# Side-chain swaps in an antibody Fv against a Nocardia recombinase-domain protein

The target is a resolvase/invertase-type recombinase catalytic domain-containing protein from Nocardia.

Target sequence: MGLLPSALGFLRSDVSGLNQPRDELRILAAAKRTGYDLRKTIVFSEHTEDRVHRLRVAIARLDVDTVIVPSTEHFDDHMIPDELLEVATVITVSPGNTWARTPRLTR

Starting Fv, with VH and VL each numbered sequentially: VH: QVQLQESGPGLVKPSQTLSLTCTVSGGSGSIFDYLWSWIRQPPGKGLEWIGVIGPDLPAYYSPSLKSRVSISWDTSKNQFSLKLSSVTPADTAVYYCAREDNPDSNSVLAYWGQGTMVTVSS VL: QSALTQPPSVSGTPGQSVTISCAGANNDVELVSYASWYQQLPGTAPKLMIYKVSKRPSGIPDRFSGSKSGNTASLTISGLQAEDEADYYCASNDRSLGAVFGTGTKLTVL

Predicted structure:
Amino acid sequence: MGLLPSALGFLRSDVSGLNQPRDELRILAAAKRTGYDLRKTIVFSEHTEDRVHRLRVAIARLDVDTVIVPSTEHFDDHMIPDELLEVATVITVSPGNTWARTPRLTR
Amino acid sequence: QVQLQESGPGLVKPSQTLSLTCTVSGGSGSIFDYLWSWIRQPPGKGLEWIGVIGPDLPAYYSPSLKSRVSISWDTSKNQFSLKLSSVTPADTAVYYCAREDNPDSNSVLAYWGQGTMVTVSS
Amino acid sequence: QSALTQPPSVSGTPGQSVTISCAGANNDVELVSYASWYQQLPGTAPKLMIYKVSKRPSGIPDRFSGSKSGNTASLTISGLQAEDEADYYCASNDRSLGAVFGTGTKLTVL
């Protein structure tokens, strides 16, 4: 069963709006395209505190390599946090881009 | 320049299963980057969405058709198919397949096939 | 019963502007906030003209414009031409992964 690397989906419901069901489906499609086993998709809102910390905890608990999001709009300031990239690669769906994991000893 | 083409029988008898295939060719990017839909239009009437699928994923269907409809992908042939069971003359329509794009995070039916007319008649 | 209602027909003469409305049922303001518009020329498949209320895909002339106010989205066609004679549909997504098309409007160019 562990033949594929694992991924975690992430989105903010306040960013997706009416498109949240399609964003969830697009995350799953992107996982299939890139050869990942999508463990789950975490949905936060604008009111969720410590979102990046909570993502890092989920990454560790689920032992995932990659986080898949609809777009960078789901992060504060539309920027992928360095703290997230320390522990996971990040893939966006629309537009399709990849930010490789950058462990702590490198920038 | 993605191209979509519907194919299948143009005449189906009542109570049988309508079966159509959409063949996808051209375009940049992977079929996994998009969602794929079926839409129909009875003669002289408006457009009706039938359902959507991502490759290797479950399909989602219009509530009015959910009990009779099945959509599936064959990723090895770049084709997705529509099956509609227990048809009646009310299912007579032009059937379209379409690719759903997500420009600016807004899902839209950006590219359509030419459509194929299916008549349900005894 | 579509959640998006359009007038059955509108008409204009070449060079004029016409506006086609698309009203969300039950004053649904959110539904029209994601409105898209499709043109269907006689005997052809629909073509995307406007998305996200007011944005034009590449290749669509700027005489096609979109807007919204309250629960109503609008498509405006300025500098009307004979080839604009077509059926026009607004559309949006609903919350249950579905899509909804408006009732459709036939535009006649006199």

Every structure and every effect on binding here is a computational prediction rather than a measurement.

## Step 1: VH asparagine 102 to lysine

VH Asn102, in the third heavy-chain loop, rests against target Arg26. The binder bearing lysine here is predicted to stick to the target worse than the running best, the starting design.

Lysine keeps that contact and forms a salt bridge with target Asp23, but VH Ser107 loses its hydrogen bond to target Arg26. A long, positive side chain may sit poorly beside that arginine. The swap is dropped.

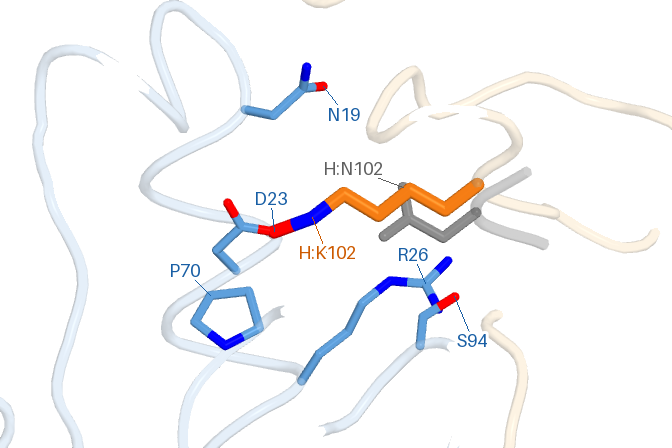
VH asparagine 102 to lysine near target Asp23 and Arg26, with the old side chain gray, the new one orange and target residues blue. Dashes in these pictures mark polar contacts in a single prediction; the text follows the consensus of the predictions, so the two can differ.

## Step 2: VH serine 105 to lysine, VL glutamate 30 to valine

VH Ser105 hydrogen-bonds to target Glu73 and, through its backbone, Asn19; VL Glu30 touches target Leu18. This variant is expected to bind about as well as the running best, which stays.

The lysine only grazes serine's partners, while valine keeps touching target Leu18. Hydrogen bonds elsewhere are both made and broken, perhaps canceling out.

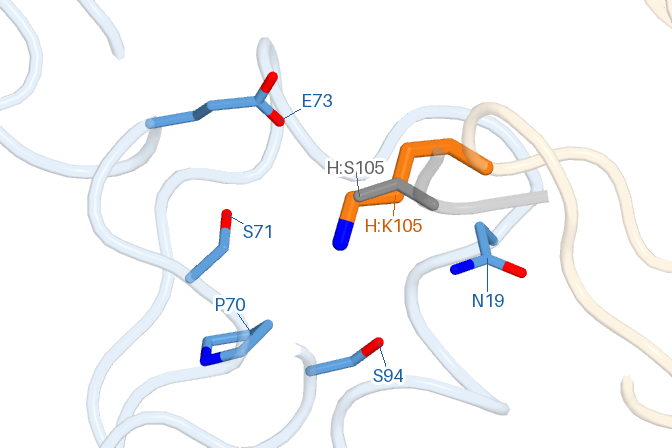
VH serine 105 to lysine, with target Asn19 and Glu73.

## Step 3: VH aspartate 101 to glycine

VH Asp101 scarcely reaches target Arg26. If the binder undergoes this swap, its complex is predicted to form less readily, so aspartate stays.

Glycine is just as peripheral. VH Asn102 gains a backbone hydrogen bond to target Ser94, but VH Tyr60 leaves target Leu25 and VH Ser105 loses its bond to target Glu73. Glycine's flexibility may unsettle the loop.

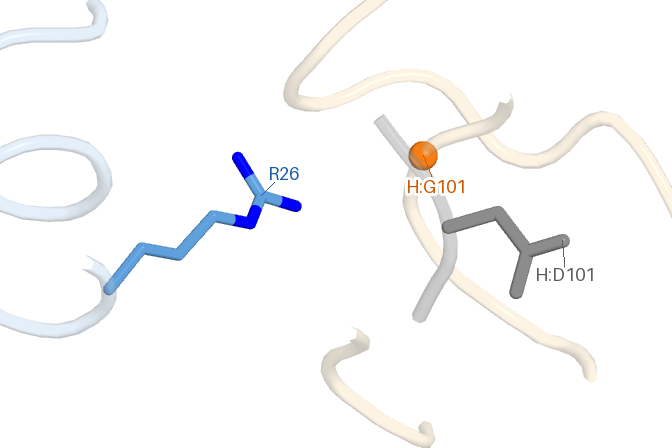
VH aspartate 101 to glycine, with target Arg26.

## Step 4: VL glutamate 30 to tryptophan, VL arginine 95 to phenylalanine

Both original residues lie against target Leu18. Under these swaps, the computed affinity moves sharply downward, and the pair is discarded.

No reliable bound arrangement emerges. Aromatic rings might crowd this patch, but neither swap can be blamed individually.

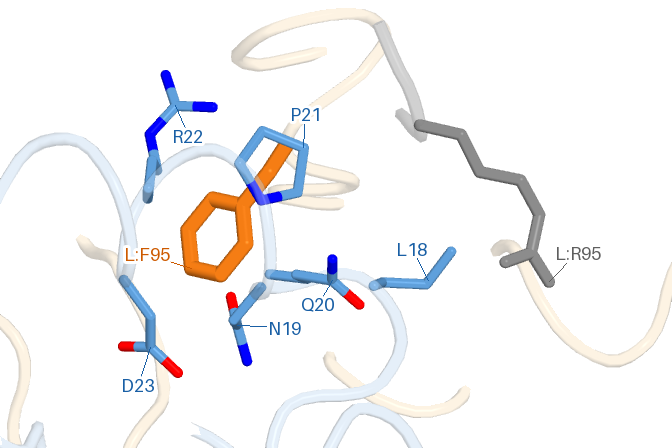
VL arginine 95 to phenylalanine, overlaid on the earlier design's pose near target Leu18 and Asn19.

## Step 5: VH leucine 35 to arginine

VH Leu35 nestles against Arg22, Leu25 and Arg26 on a target helix. The complex with arginine here is predicted to be far looser than with the running best, so leucine remains.

The variant cannot be placed on the target with confidence. Plausibly, a positive charge is repelled by the target's arginines and spoils the nonpolar packing.

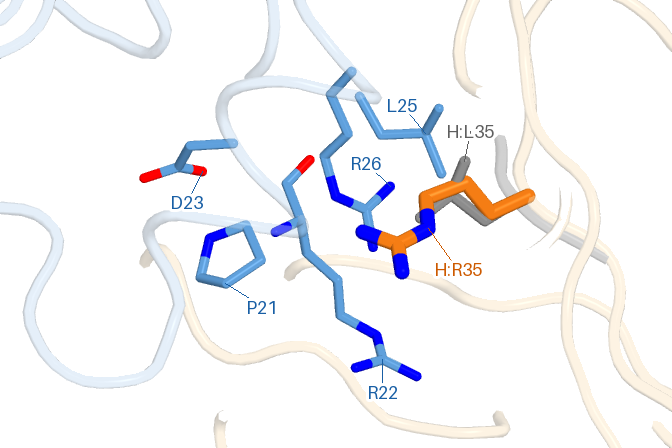
VH leucine 35 to arginine, overlaid on the earlier design's pose with target Arg22, Leu25 and Arg26.

## Step 6: VH serine 30 to isoleucine

VH Ser30, in the first heavy-chain loop, just brushes target Arg33. The binder bearing isoleucine is predicted to stick about as well as the running best.

Isoleucine also makes only glancing contact, so its extra nonpolar surface probably goes unused. Serine stays.

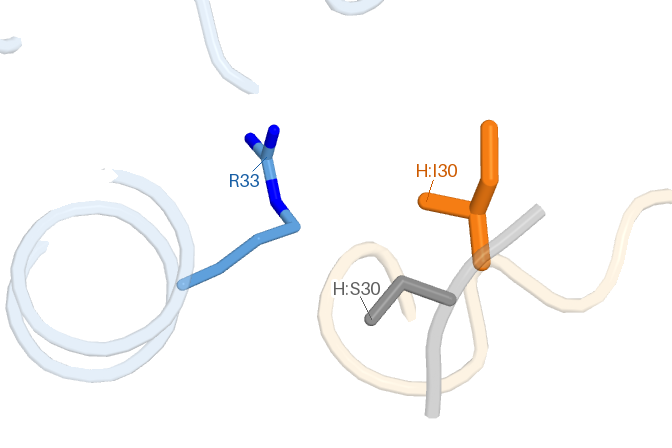
VH serine 30 to isoleucine, with target Arg33.

## Step 7: VH tyrosine 60 to tryptophan, VH glutamate 100 to tryptophan

VH Tyr60 leans on target Leu25, while VH Glu100 lies against target Arg22 and forms salt bridges with it and Arg26. The double-tryptophan variant is expected to bind far less avidly than the running best and is set aside.

Its placement is too uncertain to read contacts from. Removing the arginines' charge partner is a likely cause, though bulk at either position could contribute.

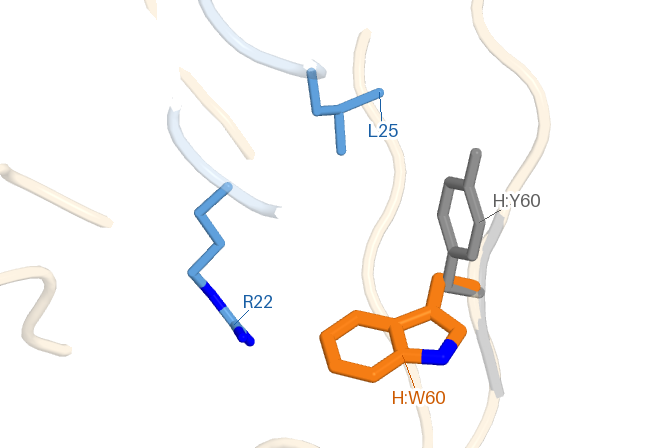
VH tyrosine 60 to tryptophan, overlaid on the earlier design's pose with target Arg22 and Leu25.

## Step 8: VL tyrosine 34 to glycine, VL leucine 97 to phenylalanine

VL Tyr34 touches target Leu18. VL Leu97 sits against target Pro21 and Arg22, its backbone hydrogen-bonded to the latter. With both swaps, the complex is predicted to form more readily, making this the running best.

Glycine has no lasting target contact. Phenylalanine keeps the backbone bond and covers target Pro21 and Leu25, while VH Asn102 gains contact with target Ser94. The ring may suit that nonpolar helix surface, but its effect cannot be separated from the tyrosine's removal.

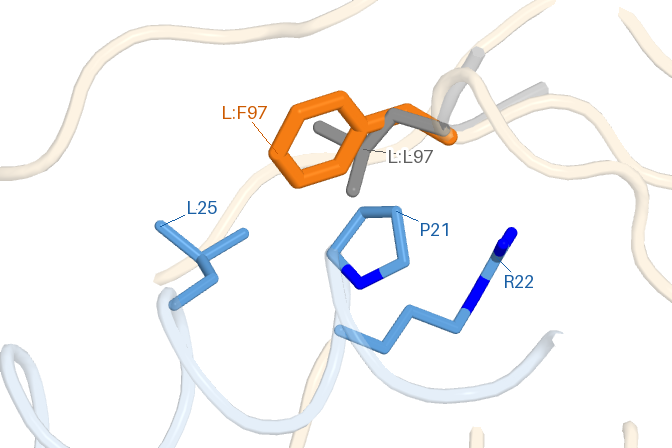
VL leucine 97 to phenylalanine, with target Pro21, Arg22 and Leu25.

## Step 9: VH aspartate 56 to leucine, VL phenylalanine 97 to valine

VH Asp56 grazes target Lys32; VL Phe97 engages target Pro21, Arg22 and Leu25. Under these swaps, the computed affinity hardly moves, and the running best stands.

The binder adopts a different pose, in which leucine has no consistent partner and valine only skims target Leu18. These contacts do not explain the tie.

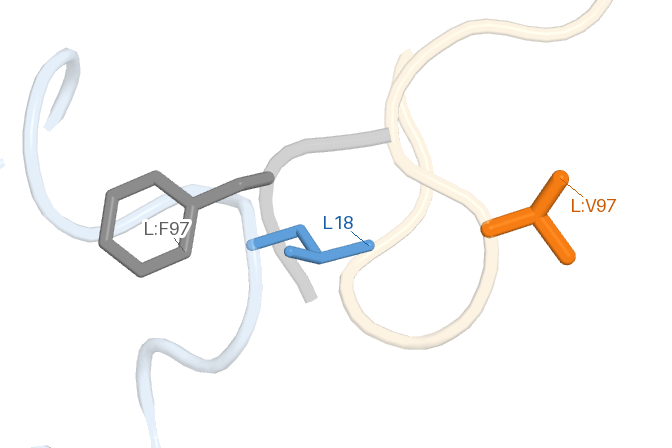
VL phenylalanine 97 to valine near target Leu18, with the old binder overlaid on the new pose.

## Step 10: VH glycine 54 to alanine

VH Gly54, in the second heavy-chain loop, makes no persistent contact with the target. The complex with alanine here is predicted to be far tighter than with the running best, and the swap is carried forward.

Alanine meets target Leu25, and VH Ser105 adds a backbone hydrogen bond to target Glu73. The methyl group probably fills a small nonpolar gap and may also steady the backbone.

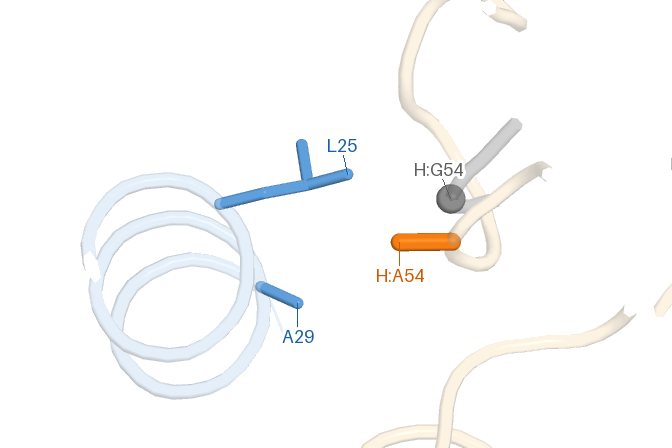
VH glycine 54 to alanine, with target Leu25 and Ala29.

## Step 11: VL alanine 99 to serine

VL Ala99 lies at the fringe of target Arg22. The binder bearing serine is predicted to stick about as well as the running best, so alanine stays.

Serine hydrogen-bonds to that arginine and VH Ser107 settles against target Asn19, but VH Glu100 loses its salt bridge to target Arg26. The loss may offset the gains.

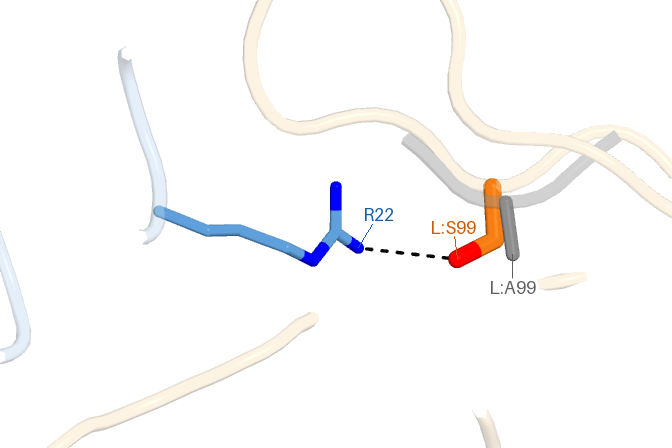
VL alanine 99 to serine, with target Arg22.

## Step 12: VH phenylalanine 32 to tyrosine, VH aspartate 104 to proline

VH Phe32 lies against target Arg33, and VH Asp104 sits near the like charge of target Glu73. This variant is expected to bind far less avidly than the running best and is dropped.

Tyrosine still touches target Arg33, and proline meets Glu73. Although other contacts appear, VL Gly98 loses its backbone bond to target Arg22. The contacts do not account for so large a fall; proline may strain its loop, or tyrosine's hydroxyl may fit poorly.

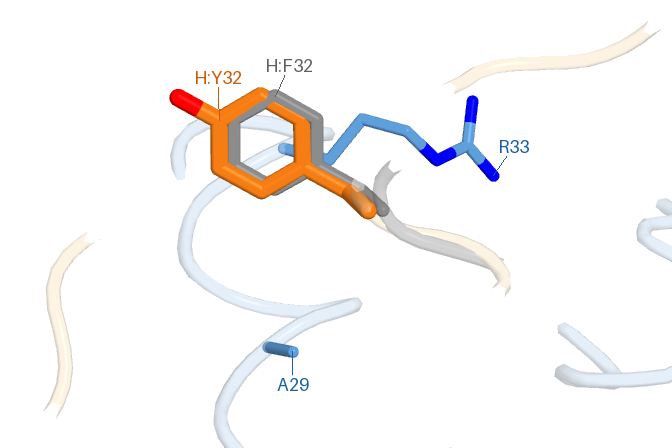
VH phenylalanine 32 to tyrosine, with target Ala29 and Arg33.

## Step 13: VL phenylalanine 97 to methionine, VL glycine 98 to asparagine

Both original residues hydrogen-bond to target Arg22 through their backbones, and VL Phe97 covers target Pro21 and Leu25. If the binder undergoes both swaps, its complex is predicted to form more readily. This becomes the running best.

Methionine keeps phenylalanine's contacts and also lies along target Arg22, which asparagine only brushes. VH Ser30 now meets target Arg33, while VH Asp33 loses its salt bridge there and VH Ser105 its backbone bond to target Asn19. Flexible methionine may follow the helix more closely, though neither swap is tested alone.

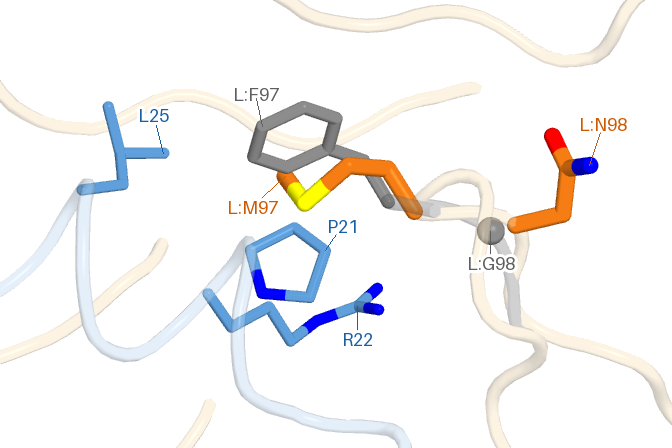
VL phenylalanine 97 to methionine and glycine 98 to asparagine, with target Pro21, Arg22 and Leu25.

## Step 14: VH asparagine 102 to leucine

VH Asn102 now hydrogen-bonds to target Asp23 and touches Arg26 and Ser94. Under this swap, the computed affinity moves downward, so asparagine stays.

Leucine keeps the packing but loses the hydrogen bond, while VH Asp33 regains its salt bridge to target Arg33. Together with step 1, this suggests a preference for a compact, neutral, polar side chain.

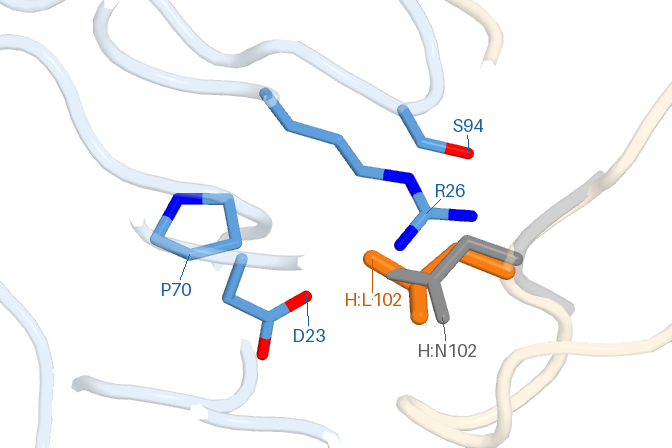
VH asparagine 102 to leucine, with target Asp23, Arg26 and Ser94.

## Step 15: VL asparagine 93 to glutamate

VL Asn93 hydrogen-bonds to target Asn19 and Arg22 and rests against the latter. The complex with glutamate is predicted to be looser than with the running best, and the swap is dropped.

Glutamate trades those hydrogen bonds for a salt bridge with target Arg22, while VH Asn102, Ser105 and Ser107 bond to target Asn19. Since VH Glu100 already pairs with that arginine, burying another charge may cost more than it returns.

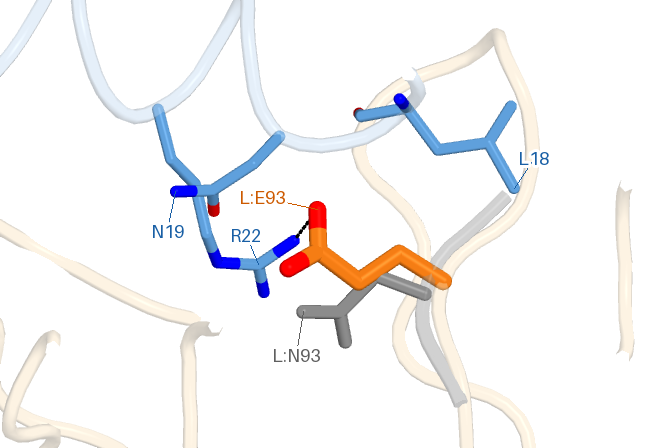
VL asparagine 93 to glutamate, with target Leu18, Asn19 and Arg22.

## Step 16: VH alanine 54 to valine

VH Ala54 touches target Leu25. The binder bearing valine is predicted to stick worse than the running best, so alanine remains.

Valine reaches target Leu25 and Ala29, but VH Leu35 loses contact with target Leu25. At target Arg33, the VH Asp33 salt bridge replaces the VH Ser30 contact. Branched valine seems to overfill a space that glycine leaves empty.

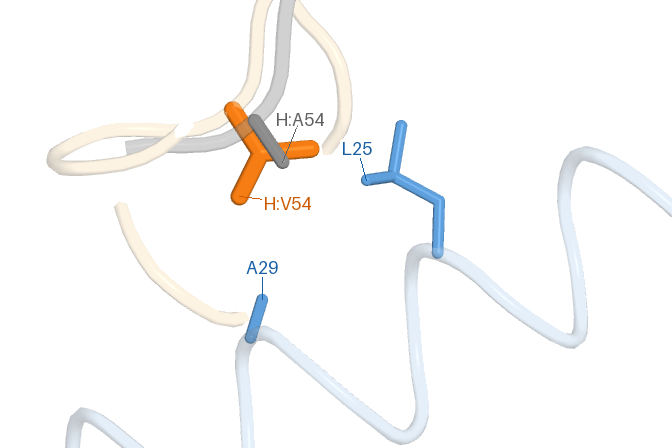
VH alanine 54 to valine, with target Leu25 and Ala29.

## What this target wants from a binder

The overall best, from step 13, is predicted to bind far better than the start. It carries VH glycine 54 to alanine, plus VL tyrosine 34 to glycine, leucine 97 to methionine and glycine 98 to asparagine.

Final Fv: VH: QVQLQESGPGLVKPSQTLSLTCTVSGGSGSIFDYLWSWIRQPPGKGLEWIGVIAPDLPAYYSPSLKSRVSISWDTSKNQFSLKLSSVTPADTAVYYCAREDNPDSNSVLAYWGQGTMVTVSS VL: QSALTQPPSVSGTPGQSVTISCAGANNDVELVSGASWYQQLPGTAPKLMIYKVSKRPSGIPDRFSGSKSGNTASLTISGLQAEDEADYYCASNDRSMNAVFGTGTKLTVL

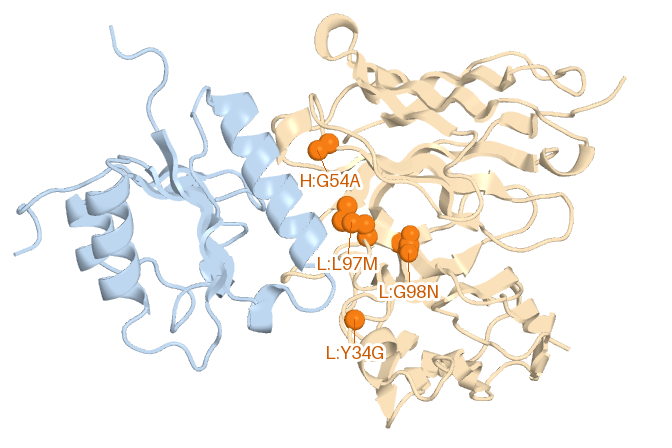
The whole final complex, with the target pale blue, the binder pale orange and side chains that differ from the start as orange spheres.

The predictions favor closely fitted nonpolar packing around target Leu25, supplied by VH Leu35, Ala54, Leu57 and Tyr60 and VL Met97. The clearest gain from a single swap is at VH 54, where alanine beats both its smaller and larger alternatives. The VL changes are supported only as pairs. At the margins, VH Phe32 covers target Arg33, and VL Glu30 and Arg95 cover target Leu18.

The polar surface appears to prefer an acid at VH 100, facing target Arg22, and neutral amides at VH 102 and VL 93, bonding to target Asp23, Asn19 and Arg22. The predictions discourage positive charge at VH 35 or 102, glycine at VH 101, the paired aromatic swaps of steps 4 and 7, and VH Tyr32 combined with Pro104. They favor preserving the existing hydrogen bonds over adding a salt bridge at their expense.